# Fitting a nanobody to an Arm DNA-binding domain

One isoleucine stands out on this target, the Arm DNA-binding domain-containing protein from Mucilaginibacter. It lies in a strand, and the starting nanobody's CDR3 loop both hydrogen-bonds to its backbone and rests against its side chain. All structures and changes in binding described here come from computation, not from measurement.

Target: MKTSQSFGVHFSIKKGREKEDGKTKVYASVTVNKEKVIIALPHFVNAESWDKGRGCVKVRLPEAKESNTYLEQVRFTITTY

Starting nanobody: QVQLQESGGGSVQPGGSLTLSCAASGYTFGIAAMGWFRQAPGKENEGVAAIAIILGYTTYADSVKGRFTISRDNAKDTVYLRMNSLKPEDTAIYYCASSNYYEGPNFEPKYWGQGTQVTVSS

Predicted starting complex, target first:
Amino acid sequence: MKTSQSFGVHFSIKKGREKEDGKTKVYASVTVNKEKVIIALPHFVNAESWDKGRGCVKVRLPEAKESNTYLEQVRFTITTY
Amino acid sequence: QVQLQESGGGSVQPGGSLTLSCAASGYTFGIAAMGWFRQAPGKENEGVAAIAIILGYTTYADSVKGRFTISRDNAKDTVYLRMNSLKPEDTAIYYCASSNYYEGPNFEPKYWGQGTQVTVSS
């Protein structure tokens, strides 16, 4: 039996909600012991650039550095909350 | 289970100010958003302002931008709505609401307060 407190932050996008420029909003999912909250971030990414499995912009792309740095800053803020 | 309790409503003349408070209790770790909705007689319920509790992002309905400010005190699990430059059309019952999902002033509330009346008239 798996018994422990769990805490996680995962980022995702909702496909099909893209703006005219192909950008879509990023969401943060924060999980505490199976309870989840979802927060829409004021951050938009190209949906085609998103790595669903990693929850970030595909690391090989030029735009990944800026976006993924921002996402890690958000993760840090949530984790220290 | 989250309980929400509003306070601060009342009557004021046009141009006046009021501050509403909403204290949350129960399982507050599951709150992503808190905000205010209002309903005037004969009108549909509308979102006024919302705040992302963990990250502090705020959003407002266009009709209140520049006049209303939402803020939070996470130590007290309380949000505030400071309403300045009040107009007769702001007259409504104001409801505090919370959700596990934040996206804007018209988020989909999971829990509601009982409401507090704001009346703006001469």

Numbering runs sequentially along each chain, with no antibody scheme. Substitutions are always in the nanobody, and the residues they contact are the target's. Each variant is built on and compared with the reference, the best design so far.

## The helix and the Ile38 strand

What happens with Ala32Met, Ile54Phe and Leu55Met? Ala32 touches Val37, Ile54 lies against Ile39, Ile78 and Tyr81, and Leu55 meets Ile39 and the helix residues Val74, Thr77 and Ile78.

Prediction: computed binding drops sharply, leaving no reliable pose. Longer or bulkier side chains may crowd this hydrophobic surface.

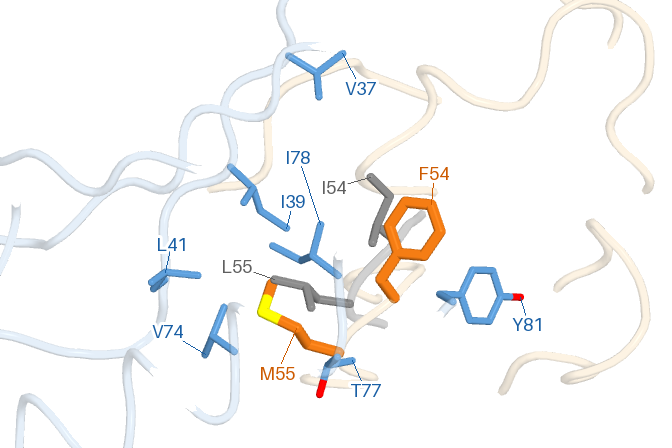
Leu55Met and Ile54Phe near target Ile39, Val74, Ile78 and Tyr81, with old side chains gray, new ones orange and target residues blue. Here and below, any dashes link polar atoms that lie close in one sampled model; only those that persist from model to model count as bonds in the text.

How do Thr28Met and Tyr101Ile fare? Thr28 has no steady contact, while Tyr101 hydrogen-bonds to Lys14 and leans on the target's Tyr27 and Ile38.

Prediction: the pair is expected to help, and becomes the reference. Ile101 keeps only Ile38, Met28 makes no lasting contact, and the nanobody's Glu103 loses its salt bridge to Lys25. An aliphatic neighbor may suit Ile38, but the contacts alone do not explain the gain.

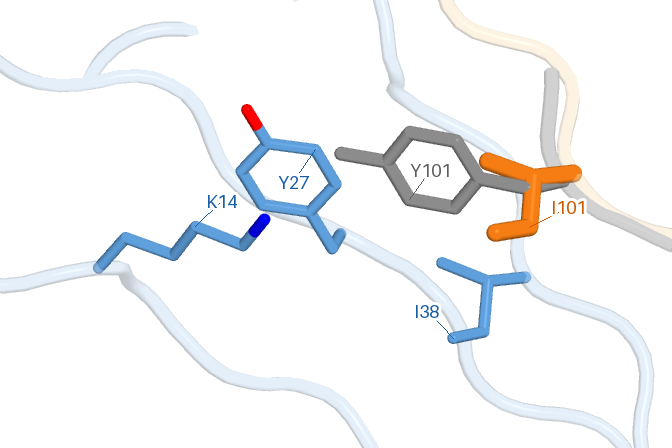
Tyr101Ile beside target Lys14, Tyr27 and Ile38.

What about Phe29Trp, Ala52Phe and Tyr57Phe? Phe29 rests on the target's Val32 and Glu35, and Ala52 grazes Ile39. Tyr57 covers Ile39, Leu41 and Pro42 and hydrogen-bonds to Tyr70.

Prediction: computed binding falls steeply, and the complex becomes uncertain. The larger rings at 29 and 52 may not fit.

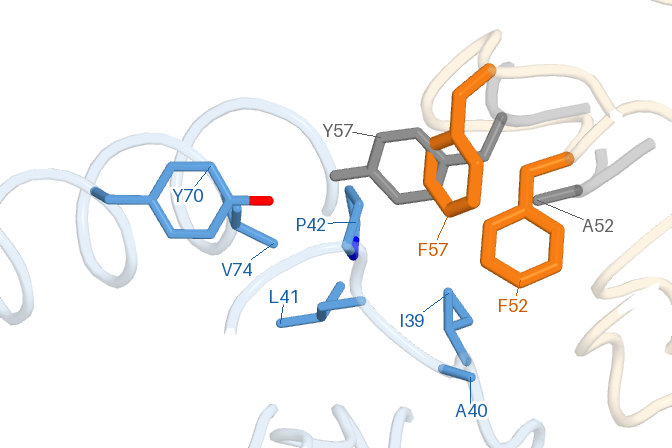
Tyr57Phe and Ala52Phe near target Ile39, Leu41, Pro42 and Tyr70.

What follows from Tyr27Arg, Phe29Ile and Tyr102Gly? The nanobody's Tyr27 and Phe29 both touch Glu35, and Phe29 also meets Val32. Tyr102 lies on Ile39 and forms backbone hydrogen bonds with Ile38 and Ala40.

Prediction: these are expected to hurt badly, and no dependable pose emerges. Glycine can still make backbone bonds, but it removes the ring and may loosen the loop.

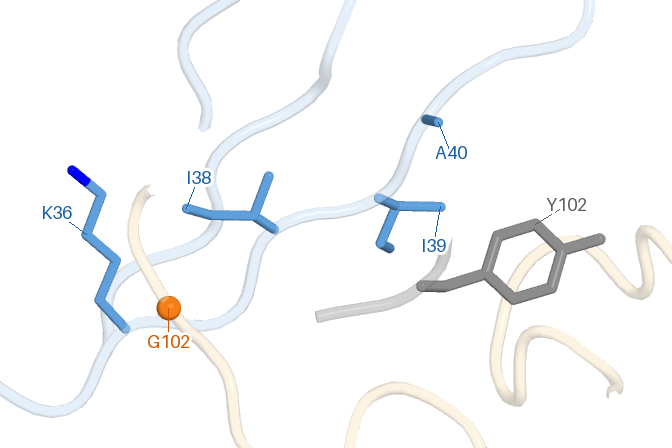
Tyr102Gly, laid onto the reference pose, beside target Ile38, Ile39 and Ala40.

What do Asn100Arg and Glu103Trp do? Asn100 bonds backbone to backbone with Ile38. Glu103 now forms a salt bridge with Arg17, hydrogen-bonds to the target's Tyr27, and touches that ring and Ala40.

Prediction: computed binding goes far down, with no clear placement of the nanobody. Two large side chains could disturb the pairing of CDR3 with the strand.

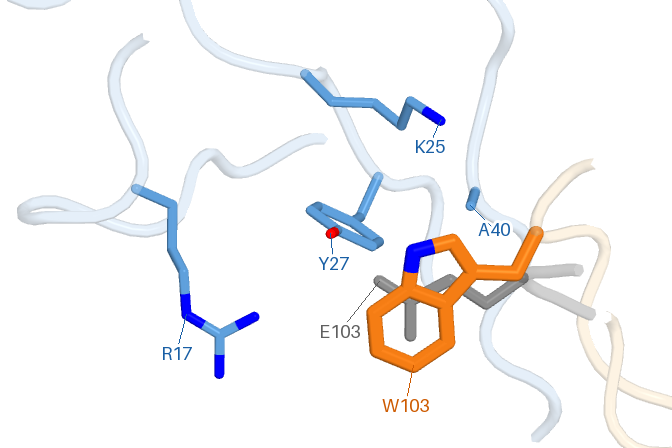
Glu103Trp near target Arg17, Lys25, Tyr27 and Ala40.

How about Tyr57Phe, Ile101Thr and Glu103Asp? Tyr57 supplies the bond to Tyr70, Ile101 touches Ile38, and Glu103 reaches Arg17 and the target's Tyr27.

Prediction: computed binding goes down. Phe57 keeps Leu41 and Pro42 but loses Ile39 and Tyr70, Thr101 stays on Ile38, and Asp103 trades Arg17 and Tyr27 for Lys25. A more polar residue against Ile38 may be part of the cost.

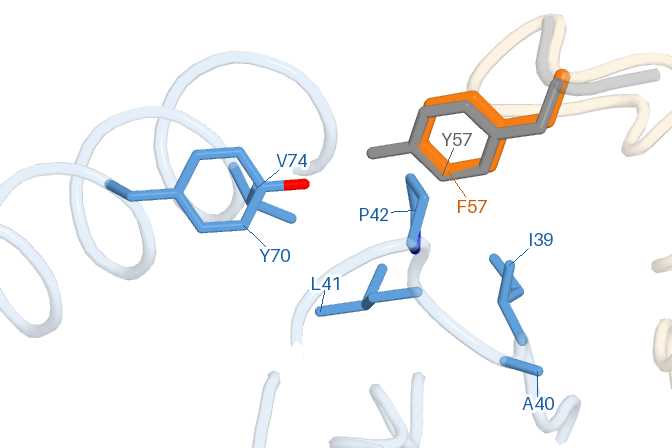
Tyr57Phe beside target Ile39, Leu41, Pro42 and Tyr70.

What comes of Ala32Glu, Ile54Val and Tyr102Trp? The original residues touch Val37, the Ile78 region and Ile39, respectively.

Prediction: a large loss of binding is expected, with no trustworthy pose. A charge against hydrophobic Val37 is one possible cause among the three.

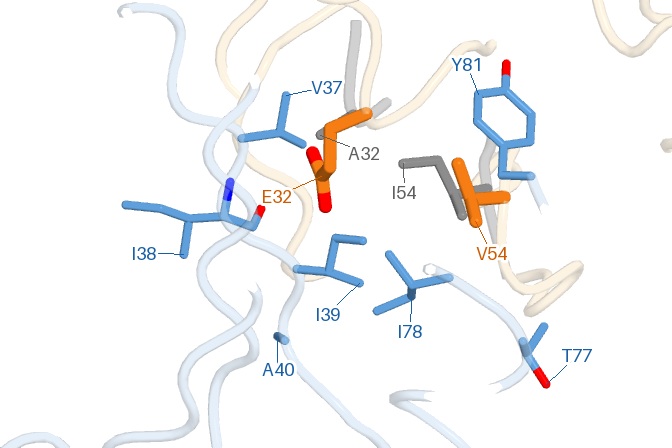
Ile54Val and Ala32Glu near target Val37, Ile39, Ile78 and Tyr81.

And Ile54Phe, Asn100Met and Tyr102Gly? Ile54 reaches Ile78 and Tyr81, while Asn100 and Tyr102 both bond to the backbone of Ile38.

Prediction: computed binding plunges, and the docking is unresolved. Changing the helix contact and the strand pairing together may leave too little support.

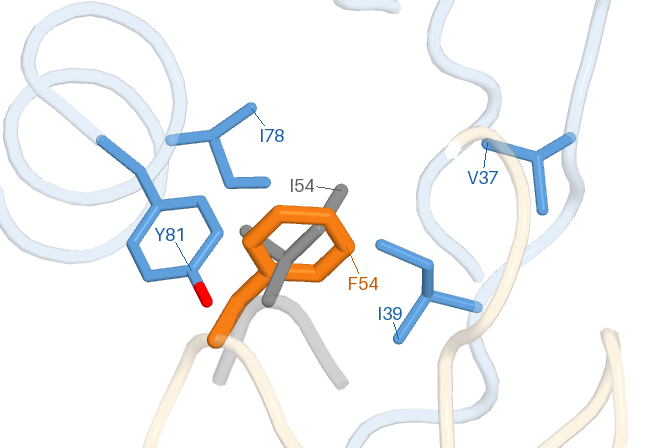
Ile54Phe near target Val37, Ile39, Ile78 and Tyr81.

## The Leu41–Pro42 loop and its neighbors

What happens with Ile31Arg, Tyr57Leu and Glu103Thr? Ile31 brushes Val37, Tyr57 spans Ile39, Leu41, Pro42 and Tyr70, and Glu103 holds Arg17, Ala40 and the target's Tyr27.

Prediction: computed binding goes up, making this the reference. Arg31 has no steady partner, Leu57 keeps Leu41 and Pro42, and Thr103 just reaches Ala40. Elsewhere, the nanobody's Tyr27 gains a hydrogen bond to Glu35, Phe29 reaches Val37, and Asn100 bonds to the backbone of Lys36. Smaller residues at 57 and 103 may let the nanobody settle better along the strand.

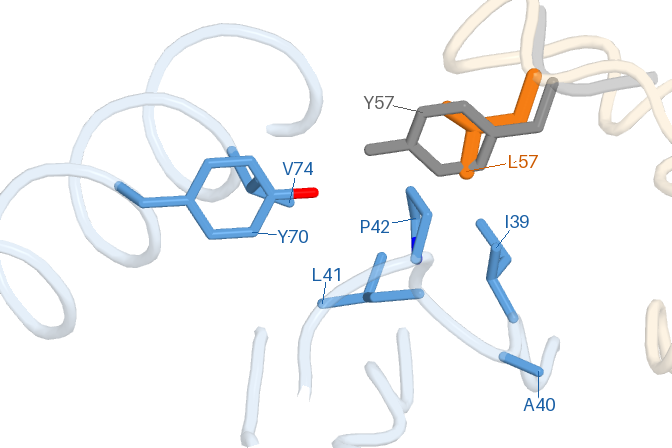
Tyr57Leu beside target Ile39, Leu41, Pro42 and Tyr70.

How do Phe29Lys, Ile101Ala and Tyr102Met fare? Phe29 now covers the target's Val32, Glu35 and Val37, Ile101 meets Ile38, and Tyr102 meets Ile39.

Prediction: they are expected to hurt greatly, and no convincing complex forms. Each probably weakens hydrophobic cover of the strands.

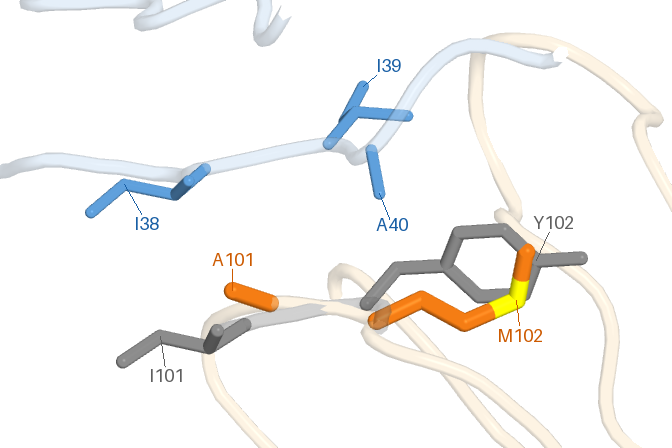
Tyr102Met and Ile101Ala, laid onto the reference pose, beside target Ile38, Ile39 and Ala40.

What about Ala32Ser, Leu57Tyr and Ile101Tyr, which restore two original tyrosines? Ala32 touches Val37, Leu57 touches Leu41 and Pro42, and Ile101 touches Ile38.

Prediction: computed binding declines. All those contacts persist, and Tyr57 regains its bond to Tyr70. The contacts offer no clear cause, though aliphatic side chains may fit better at 57 and 101.

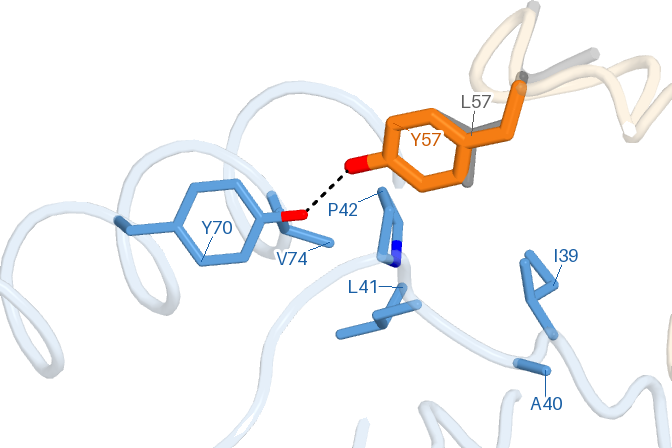
Leu57Tyr beside target Leu41, Pro42 and Tyr70.

What do Phe29Asn and Leu55Pro bring? Phe29 sits over the target's Val32, Glu35 and Val37, and Leu55 bridges Ile39 and the helix.

Prediction: computed binding collapses, along with confidence in the pose. Asparagine is a poor partner for valines, and proline may distort CDR2.

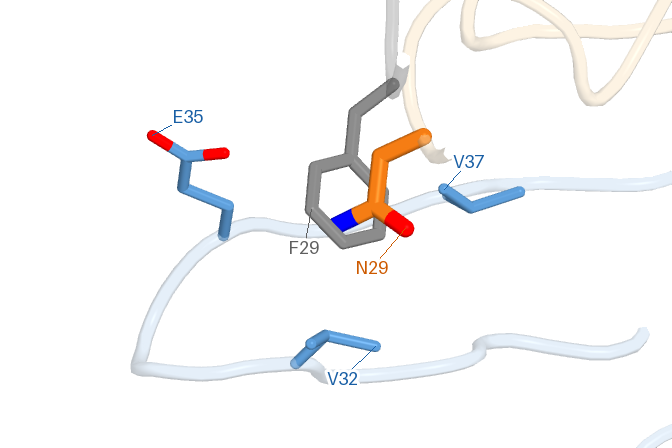
Phe29Asn near target Val32, Glu35 and Val37.

What follows from Ile54Trp, Leu57Trp and Tyr102Glu? Ile54 contacts Ile78 and Tyr81, Leu57 contacts Leu41 and Pro42, and Tyr102 covers Ile39.

Prediction: the expected harm is severe, with no settled pose. Two tryptophans may overfill the space, while glutamate would put a charge against Ile39.

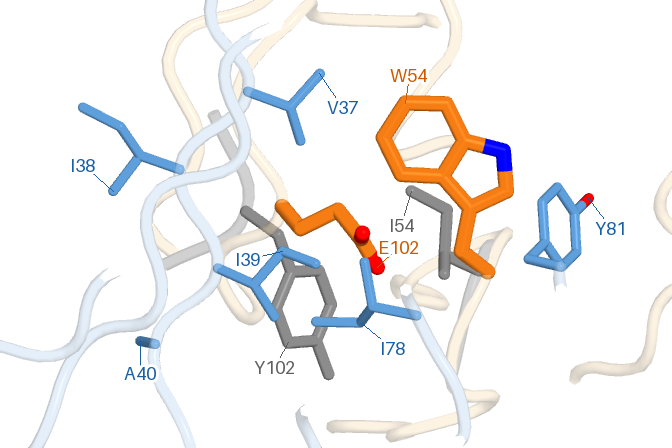
Ile54Trp and Tyr102Glu, laid onto the reference pose, near target Ile39, Ile78 and Tyr81.

And Ile54Lys, Leu57Lys and Tyr102Phe? The same three residues face the Ile78 region, the Pro42 loop and Ile39.

Prediction: computed binding goes down drastically, and the orientation is in doubt. Lysines on hydrophobic patches seem likelier causes than the loss of a hydroxyl.

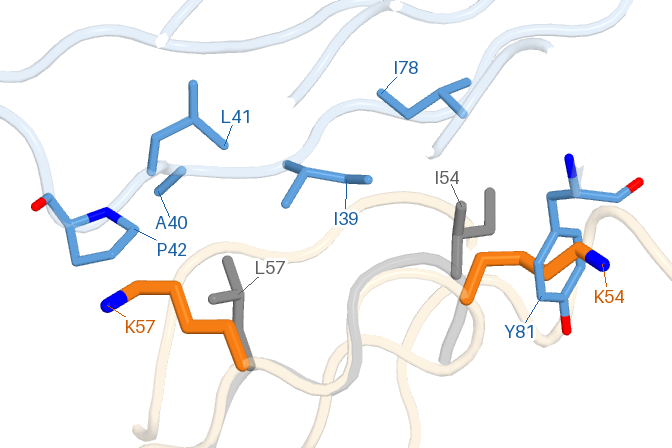
Ile54Lys and Leu57Lys, laid onto the reference pose, near target Leu41, Pro42, Ile78 and Tyr81.

## The strand from Glu35 to Ala40

What comes of Ala33Val, Ile101Tyr and Tyr102Phe? Ala33 has no steady contact, Ile101 rests on Ile38, and Tyr102 pairs with the strand and covers Ile39.

Prediction: this set is expected to hurt. Val33 finds no partner, Phe102 keeps the tyrosine's contacts, Tyr101 adds a bond to Lys14, and the nanobody's Asn100 gains Val37. The contacts do not account for the loss, but this is another variant with Tyr101 that trails a reference with Ile101.

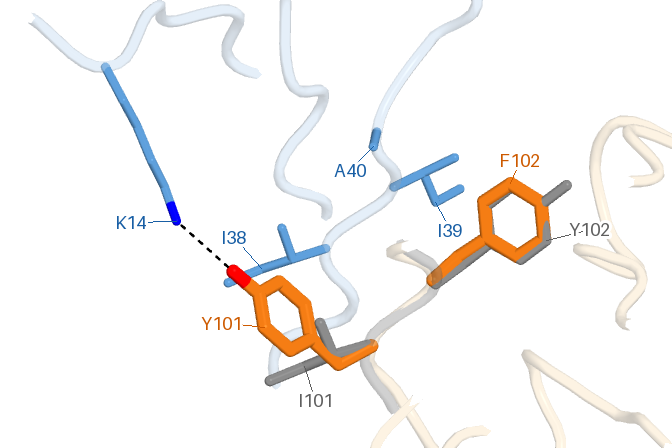
Tyr102Phe and Ile101Tyr beside target Lys14, Ile38, Ile39 and Ala40.

What happens with Tyr27Asn, Gly30Arg and Ala32Ser? The nanobody's Tyr27 touches and hydrogen-bonds to Glu35, Gly30 has no steady contact, and Ala32 meets Val37.

Prediction: computed binding rises, and the variant becomes the reference. Asn27 keeps the hydrogen bond, Ser32 stays on Val37, and Arg30 forms a salt bridge with Glu35. That charge pairing is a plausible source of the gain, though it is never tried alone.

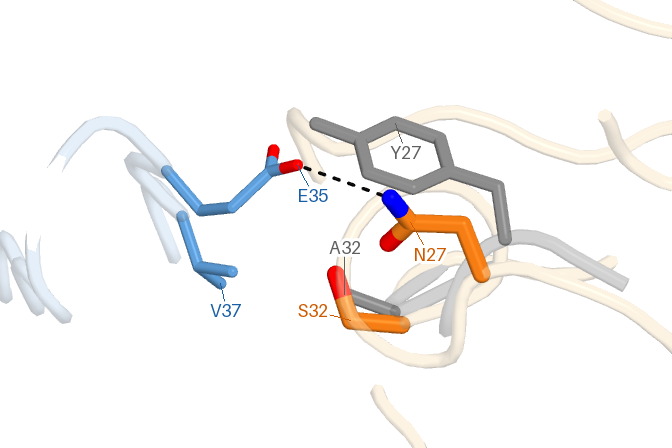
Tyr27Asn and Ala32Ser near target Glu35 and Val37.

## What the target wants

This last variant is the best overall, with a confidently modelled interface and far better predicted binding than the start. It carries Tyr27Asn, Thr28Met, Gly30Arg, Ile31Arg, Ala32Ser, Tyr57Leu, Tyr101Ile and Glu103Thr.

Final nanobody: QVQLQESGGGSVQPGGSLTLSCAASGNMFRRSAMGWFRQAPGKENEGVAAIAIILGLTTYADSVKGRFTISRDNAKDTVYLRMNSLKPEDTAIYYCASSNIYTGPNFEPKYWGQGTQVTVSS

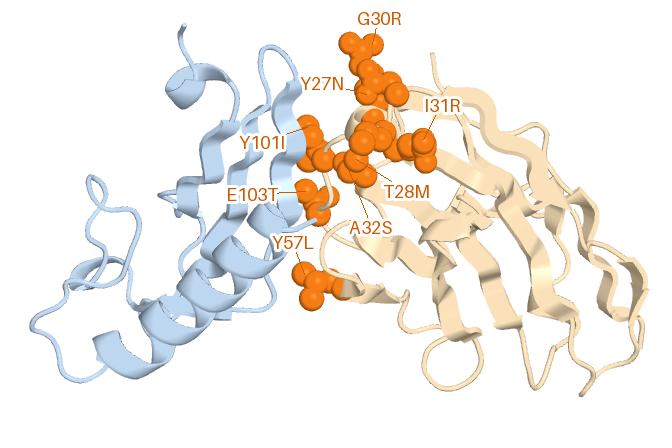
The whole final complex, with the target pale blue, the nanobody pale orange and side chains that differ from the start as orange spheres.

Every variant combines substitutions, so preferences at single positions are inferences. The predictions favor a CDR3 whose Asn100 and Tyr102 pair with the target's backbone from Lys36 to Ala40, with isoleucine at 101 against Ile38 and an aromatic ring at 102 over Ile39. In CDR2 they favor medium-sized aliphatic residues: Ile54 and Leu55 against the helix, and Leu57 on Pro42. In CDR1 they favor Phe29 over the target's Val32 and Val37, a small residue at 32, and Asn27 and Arg30 as polar partners for Glu35.

The predictions argue against extra bulk or charge on the hydrophobic patches, and against replacing Phe29, Ile54, Leu55 or Asn100, since every variant that does so lacks a reliable pose. Hydrogen bonds to the target's Lys14 and Tyr70 and salt bridges from position 103 appear dispensable.